Interviewer: What is the target, and where does the binder sit?

Designer: It is the ribonuclease VapC from a Chthoniobacterales bacterium. A nanobody lies against its helices and neighbouring loops. All structures are computed, and every change in binding is a model's judgement of the interface, not a measurement.

Interviewer: Here are the sequences, each numbered sequentially rather than by an antibody scheme.

Target: MSAILLDTGPLVALLDASDSSHAFVQKQLGDLKGRVVTTAAIVTEAMFLLHDLRSGPDRLVRFLEDLQTEIAEVFDSRSLQVAASLMERYRDTPMDFADATLVMLAERLNCPDILTLDERGFRTFRYGRNRRFRLVLQD

Starting nanobody: DVQLQESGGGLVQAGGSLRLSCAASGSTSGIVVWGWWRQAPGKEREFVARIRPSGDTLLADSVKGRFTISIDSAENTLALQMNRLKPEDTAVYYCFAFDTDEYWGQGTQVTVSS

Computed backbone of the complex, before any changes:
């Protein structure tokens, strides 16, 4: 079964009904085919962004369970240098640490498919030997 | 608002089959995941199967190869076909839907005798 990487933007948009992308993300999640996978760094970022919503952190945990989202471990002390190098390479885009962990996960899984609201970023980022992401969002 | 109603539970001998149905009503257009969960006495509710509107399915390891989940979008009816039932499958089975809010049915009892 193929995997789909999950970025922070869709999680926040789904949980925050005032987000302008809320309805769009709902539709996109229903259209997915494959297992949803993310990283601990993405969950950390989502927890931070949602902490001000009523029961935001608790709701995020429920959403991850309800979406059957896998959380993968992508870094240790050695691989932190890889993330730092990616962030420097993409300094002008830019790339934050959570983005870097998704690029590392894409390489580990050989997985091009990503659900993200950062189209400019992920159209620019490459994983592995100069491979492009496939954004599952539809125009 | 979504309302879910299960049917099809009952008593069956080990090795037998049952088909559960769940009728959905209300505002279902936003549902991103449909599923089944179950709860045995004294245990936490556990995941059984889910299906997305796309038709993509996922089953728990304990039921792979024995259970099949399906949805009739025209009838807003979710089904769980349960084959080769084991006493360990005895539980209350709950229909589940998710659109950012969770929706749960009342549950239907499945009892598998040895």
């Amino acid at each position: 079964m193929s995997a789909i990487l999950l970025d922070t933007g869709p999680l926040v948009a789904l949980l925050d009904a005032s987000d302008s992308s809320h309805a769009f993300v709902q539709k996109q999640l229903g259209d997915l085919k494959g297992r949803v996978v993310t990283t601990a760094a993405i969950v950390t970022e989502a927890m931070f962004l949602l902490h001000d919503l009523r029961s935001g952190p608790d709701r995020l945990v429920r959403f991850l369970e309800d979406l059957q989202t896998e959380i993968a471990e992508v870094f240790d002390s050695r691989s932190l240098q890889v993330a730092a190098s990616l962030m420097e390479r993409y300094r002008d885009t830019p790339m934050d640490f959570a983005d870097a962990t998704l690029v590392m996960l894409a390489e580990r899984l050989n997985c091009p498919d990503i659900l993200t609201l950062d189209e400019r970023g992920f159209r620019t980022f490459r994983y592995g030997r100069n491979r492009r992401f496939r954004l599952v969002l539809q125009d | 608002d979504v309302q879910l109603q299960e049917s099809g539970g009952g008593l069956v001998q080990a090795g037998g089959s049952l088909r559960l149905s769940c009728a959905a009503s209300g505002s279902t257009s936003g549902i991103v995941v449909w599923g089944w969960w179950r709860q045995a006495p004294g245990k936490e509710r556990e995941f059984v199967a889910r299906i997305r509107p796309s038709g993509d399915t996922l089953l728990a390891d304990s039921v792979k190869g024995r259970f099949t989940i399906s949805i009739d979008s025209a009838e807003n009816t979710l089904a769980l076909q349960m084959n080769r039932l084991k006493p360990e499958d005895t539980a209350v089975y709950y229909c589940f839907a998710f659109d950012t809010d969770e929706y749960w049915g009342q549950g239907t009892q499945v009892t598998v005798s040895s």

What does S54T do in CDR2?

Designer: The binder's Ser54 touches target Asp31 and Lys33 and hydrogen-bonds to the backbone of Gly30 and Leu32. Threonine is predicted to impair binding. The Gly30 bond disappears, perhaps because the extra methyl crowds the loop.

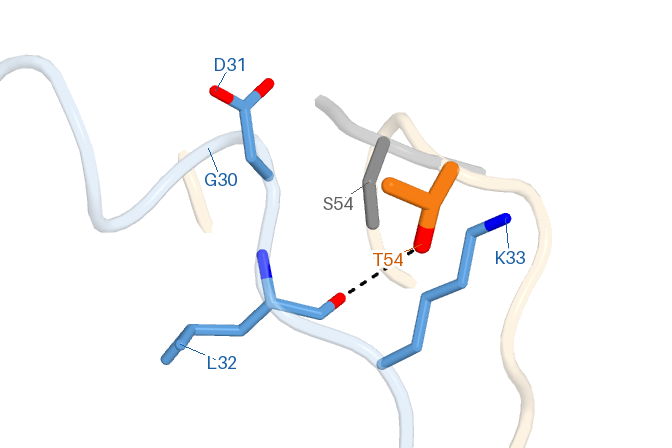
S54T beside target Gly30 to Lys33, with the old side chain gray, the new one orange and the target blue. The close-ups each come from a single predicted structure, whose polar contacts are dashed; some don't hold up in repeat predictions, and the text doesn't count them.

Interviewer: And R50K+F98Y?

Designer: In the binder, CDR2's Arg50 touches target Gln68, and CDR3's Phe98 meets target Phe63, Asp66 and Leu67. The pair is predicted to be harmless but no better, so the start stays. Both conservative replacements keep those contacts, and lysine adds a bond to the target's Leu67 backbone.

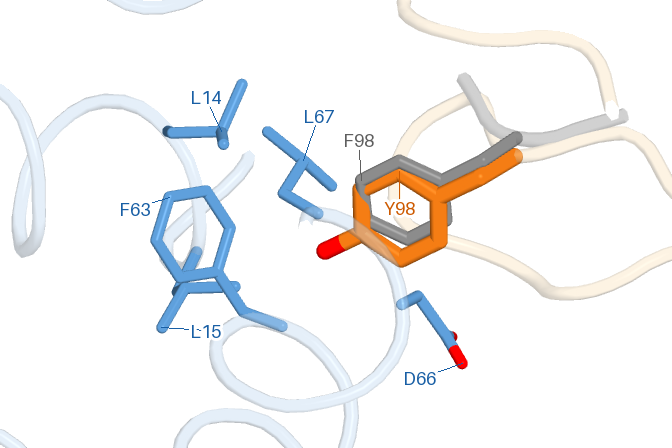
F98Y with target Phe63, Asp66 and Leu67.

Interviewer: What about V33R+R52N?

Designer: The binder's Val33, in CDR1, grazes target Asp66 to Gln68, while its Arg52 touches target Leu32 and bonds to the Gly34 backbone. Predicted affinity is far lower, with no reliable placement. Arginine may be too bulky at 33, but either substitution could be responsible.

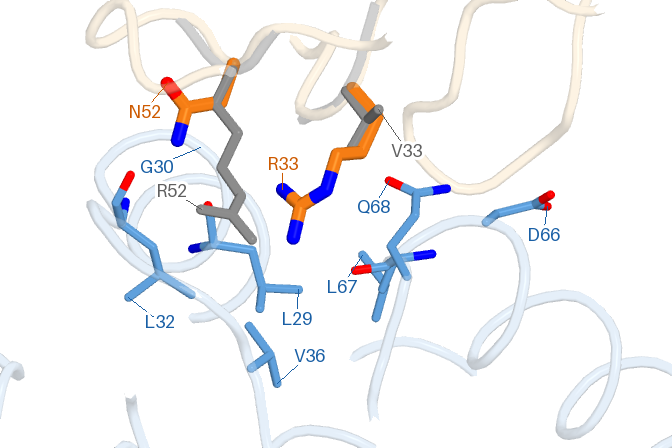
V33R+R52N laid onto the earlier pose, near target Leu32 and Leu67.

Interviewer: How does S54Q+D56Q fare?

Designer: Like Ser54, the binder's Asp56 touches target Lys33, and it also bonds to the Gly34 backbone. This mutant ranks far lower and has no trustworthy pose. Glutamines may be too long for these close backbone bonds.

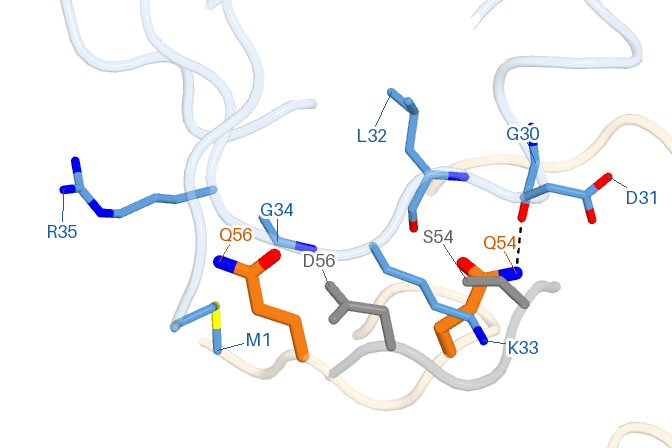
S54Q+D56Q beside target Gly30 to Arg35.

Interviewer: And D56P+F98Y?

Designer: These replace the binder's aspartate at target Lys33 and Gly34, and its ring against target Phe63. They are predicted to be very harmful, leaving the pose uncertain. Tyrosine was tolerated alongside R50K, so suspicion falls on proline, which constrains the backbone and lacks a polar side chain.

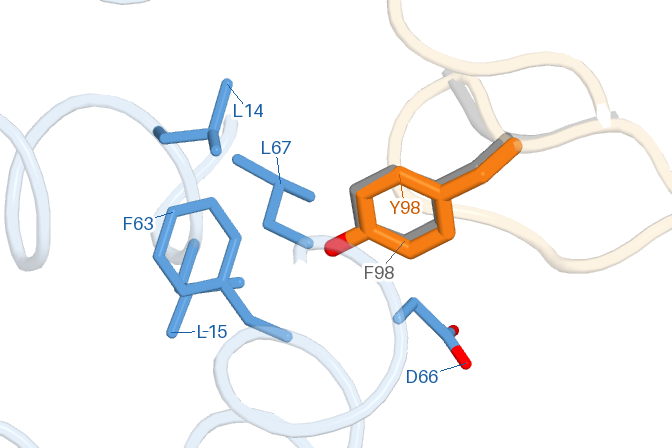
F98Y near target Leu15, Phe63 and Leu67.

Interviewer: What happens with P53V?

Designer: The binder's Pro53 rests on target Gly30. With valine, predicted affinity is lower. That contact survives, but the binder's Thr100 leaves target Leu14. A branched residue may alter the turn, though the contacts hardly explain it.

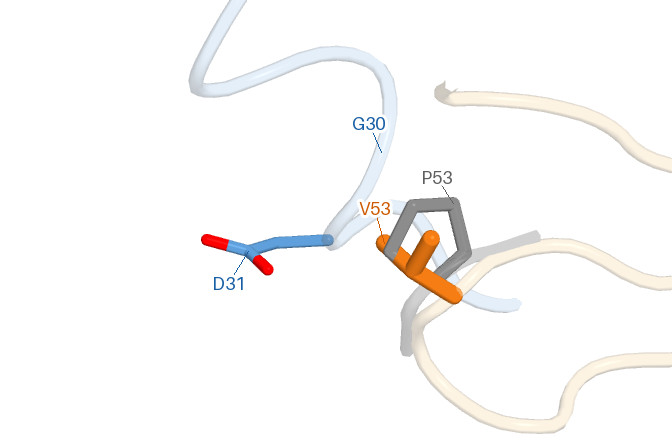
P53V beside target Gly30 and Asp31.

Interviewer: And D56S?

Designer: The binder's Asp56 contacts target Lys33 and Gly34, and serine ranks lower. Its backbone partner switches from Gly34 to Lys33. Aspartate's reach and its negative charge near the lysine probably fit better.

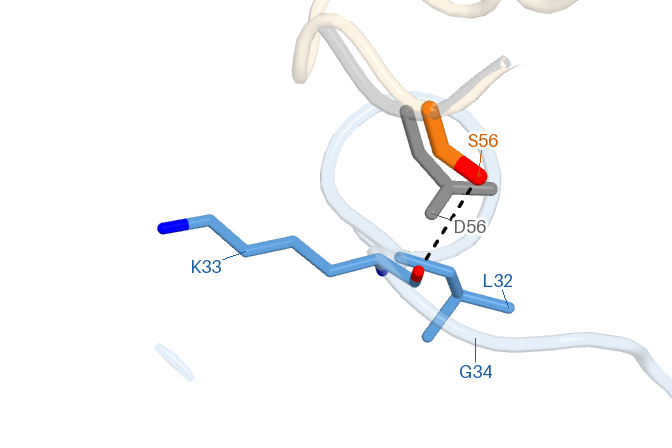
D56S with target Leu32, Lys33 and Gly34.

Interviewer: What of R50T+T100V?

Designer: The binder's Arg50 touches target Gln68, and its Thr100, in CDR3, touches target Leu14 and His22. The pair is predicted to impair binding. Both replacements only skim the target, and new CDR3 contacts elsewhere apparently cannot compensate.

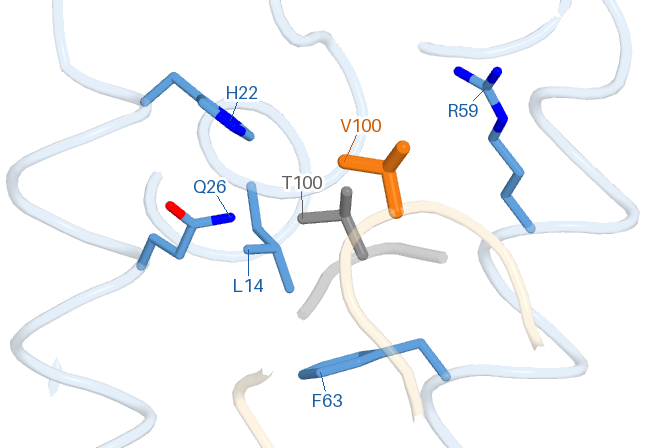
T100V near target Leu14, His22 and Arg59.

Interviewer: How about S54Y?

Designer: The binder's Ser54 bonds to the backbone of target Gly30 and Leu32. Tyrosine ranks far lower. It loses both bonds and touches only target Asp31, suggesting there is no room for a ring.

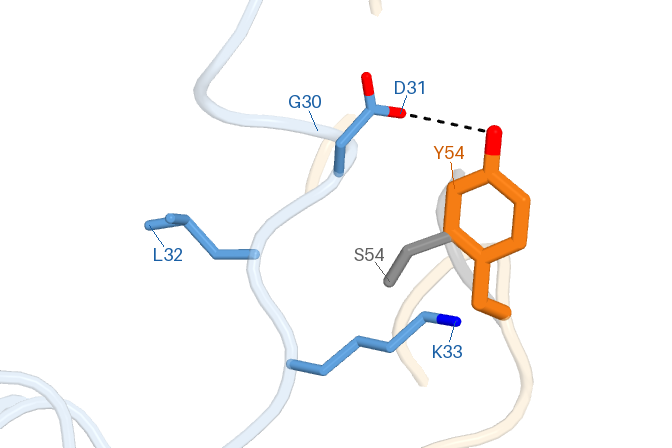
S54Y beside target Gly30 to Lys33.

Interviewer: And V32N, in CDR1?

Designer: The binder's Val32 lies against target Gln26 and Leu29. Asparagine is predicted to improve binding, making this the best design so far. It keeps Leu29 and hydrogen-bonds to both the backbone and side chain of Gln26, which plausibly outweighs contacts lost in CDR3.

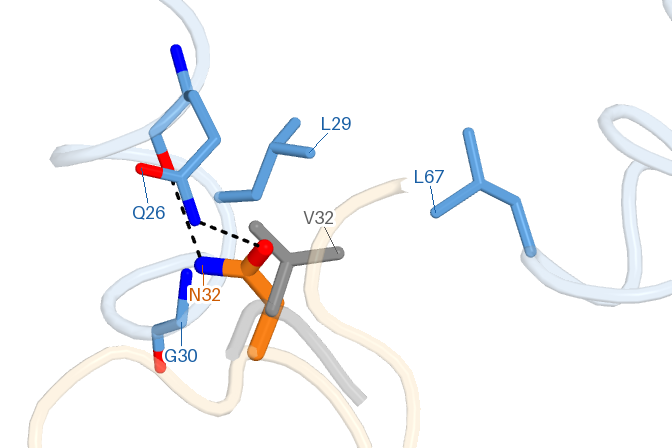
V32N with target Gln26 and Leu29.

Interviewer: What does V33L+E102F do to that design?

Designer: The binder's Val33 brushes target Asp66 to Gln68. Its Glu102, in CDR3, forms a salt bridge with target Arg62, though close to the like-charged Asp66. Predicted affinity is much lower, and no dependable pose emerges. Crowding at 33 or the missing salt bridge could explain it.

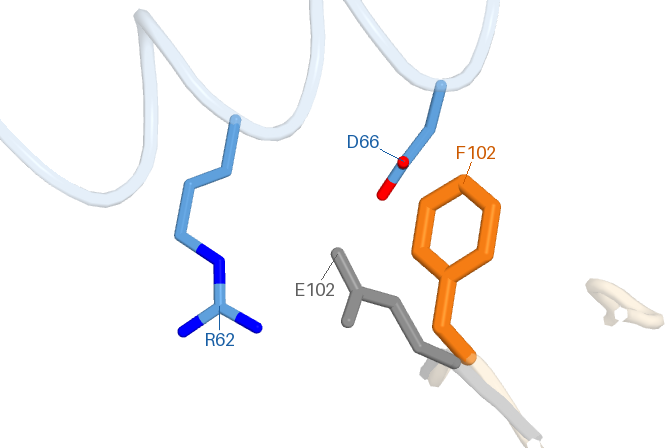
E102F laid onto the earlier pose, beside target Arg62 and Asp66.

Interviewer: And R50L?

Designer: The binder's Arg50 touches target Gln68. Leucine is predicted to be very harmful. It still reaches Gln68, but the nanobody shifts, losing hydrogen bonds to target Gln26 and Leu32. A long, charged side chain may help hold the orientation.

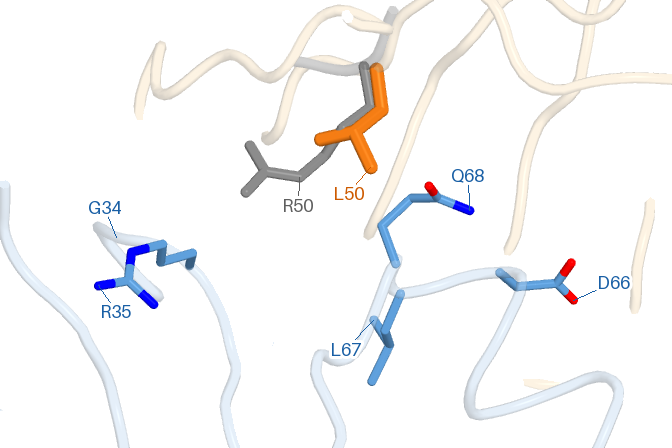
R50L near target Asp66, Leu67 and Gln68.

Interviewer: What about R52L+L58K?

Designer: In CDR2, Arg52 bonds to the backbone of target Leu32 and Gly34, and Leu58 touches target Gln68. This mutant ranks higher and becomes the best design so far. The binder's Leu52 nestles against target Leu32 and Leu67, its Lys58 pairs with target Glu70, and its Val33 settles onto target Phe63, Asp66 and Leu67. Hydrophobic packing, the salt bridge or both may account for the gain.

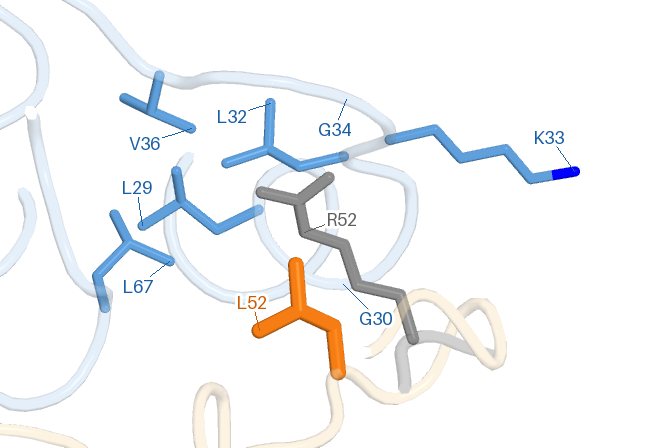
R52L with target Leu32, Gly34 and Leu67.

Interviewer: And V33T+D56S?

Designer: The binder's Val33 now has that largely hydrophobic seat, and its Asp56 still bonds to target Gly34. The pair is predicted to impair binding severely, with no credible pose. D56S already ranked lower alone, and a hydroxyl beside target Phe63 may add to the cost.

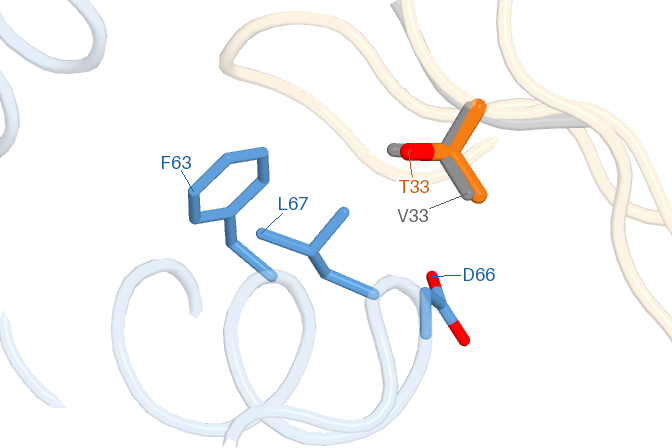
V33T laid onto the earlier pose, near target Phe63, Asp66 and Leu67.

Interviewer: How does G30A+P53A compare?

Designer: The binder's Gly30, in CDR1, hardly reaches target Gln26, and its Pro53 rests on the target's own Gly30. Predicted affinity is about unchanged, so neither substitution is kept. The alanines touch those same partners and seem small enough to fit.

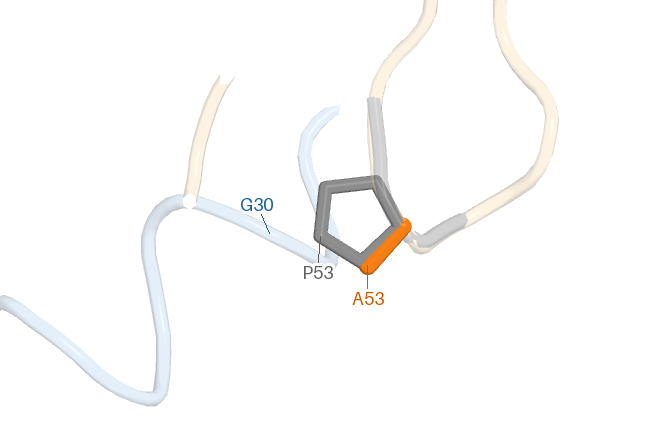
P53A beside target Gly30.

Interviewer: And N32V+T100N?

Designer: The binder's Asn32 by now touches only target Leu29, while its Thr100 meets target His22 and bonds through its backbone to Arg59. The pair is predicted to be helpful, giving a new best design so far. The restored valine contacts target Leu14, Gln26, Leu29 and Phe63, while Asn100 meets target Leu15 and keeps the Arg59 bond. Neither earns sole credit, but the preference at 32 may depend on the surrounding residues.

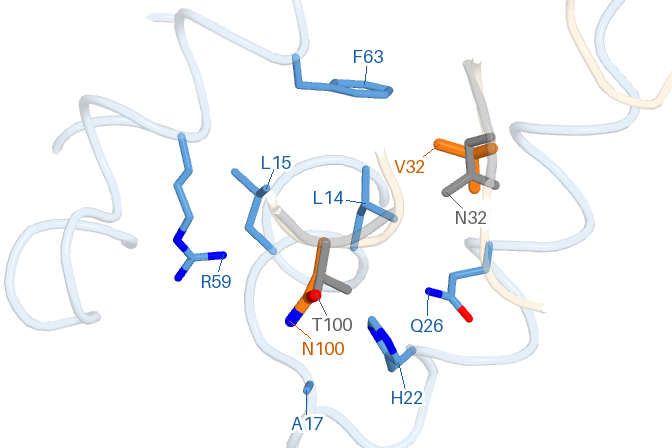
N32V+T100N among target Leu14, Leu15, Gln26, Arg59 and Phe63.

Interviewer: What follows from G30R+N100S?

Designer: The binder's Gly30 and Asn100 bond through their backbones to target Gln26 and Arg59, respectively. The mutant ranks about level and is not carried forward. Arginine leans on Gln26 and serine adds bonds to target Leu14 and Arg59, but the binder's Val32 loses Leu14, so the changes may cancel.

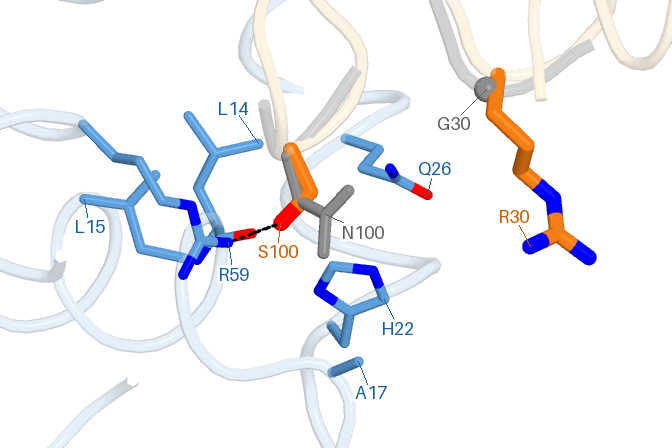
G30R+N100S near target Leu14, Gln26 and Arg59.

Interviewer: And R50K+L52I?

Designer: The binder's Arg50 now bonds to the backbone of target Leu67, and its Leu52 touches target Leu32 and Leu67. Predicted affinity is far lower, and the placement is unreliable. Lysine was tolerated earlier, which points to isoleucine's different branching, but the surroundings have changed and either could matter.

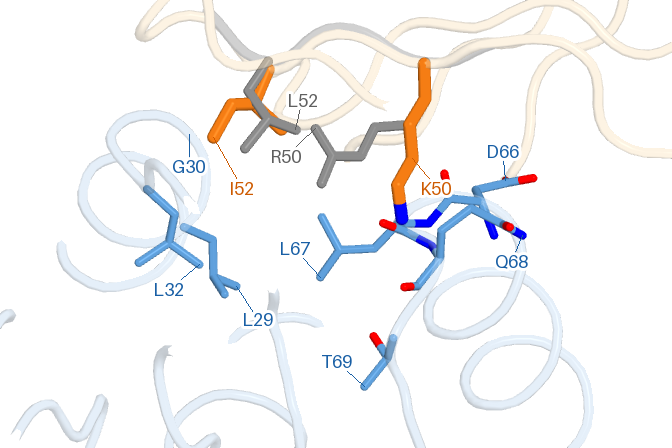
R50K+L52I laid onto the earlier pose, near target Leu32 and Leu67.

Interviewer: Which design is best overall?

Designer: The one carrying R52L+L58K+T100N, with position 32 back to valine. It ranks far higher than the start, and its predicted interface is confident.

Final nanobody: DVQLQESGGGLVQAGGSLRLSCAASGSTSGIVVWGWWRQAPGKEREFVARILPSGDTKLADSVKGRFTISIDSAENTLALQMNRLKPEDTAVYYCFAFDNDEYWGQGTQVTVSS

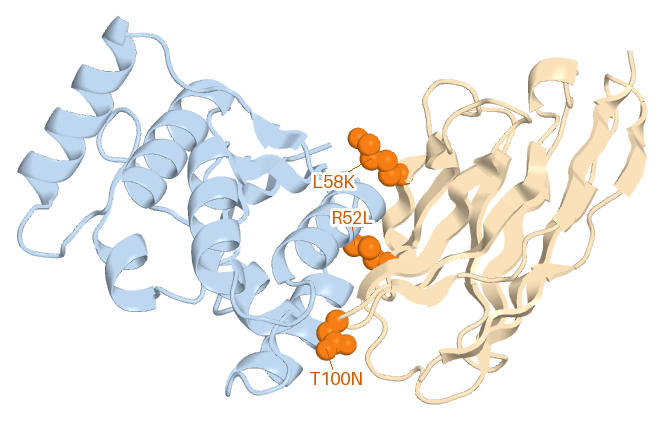
The final complex, with the target pale blue, the binder pale orange and side chains that differ from the start as orange spheres.

Interviewer: So what does this target want from a binder?

Designer: The predictions favor hydrophobic side chains at binder positions 32, 33, 52 and 98, covering the target's Leu14, Leu15, Leu29, Leu32, Phe63 and Leu67. In the best design these are two valines, a leucine and a phenylalanine. The target's Gly30 to Gly34 stretch favors short hydrogen-bonding partners, the binder's Ser54 and Asp56.

Around that core, the binder keeps Arg50 at the target's Leu67 backbone, a small polar residue at 100 near target Arg59, and Glu102 opposite target Arg62. Its Lys58 touches target Gln68, although the Glu70 salt bridge does not persist.

The predictions argue against enlarging binder position 54, replacing Asp56, putting valine at 53 or putting an uncharged residue at 50. Every mutant that changed Val33 also ranked far lower, though always with a second substitution.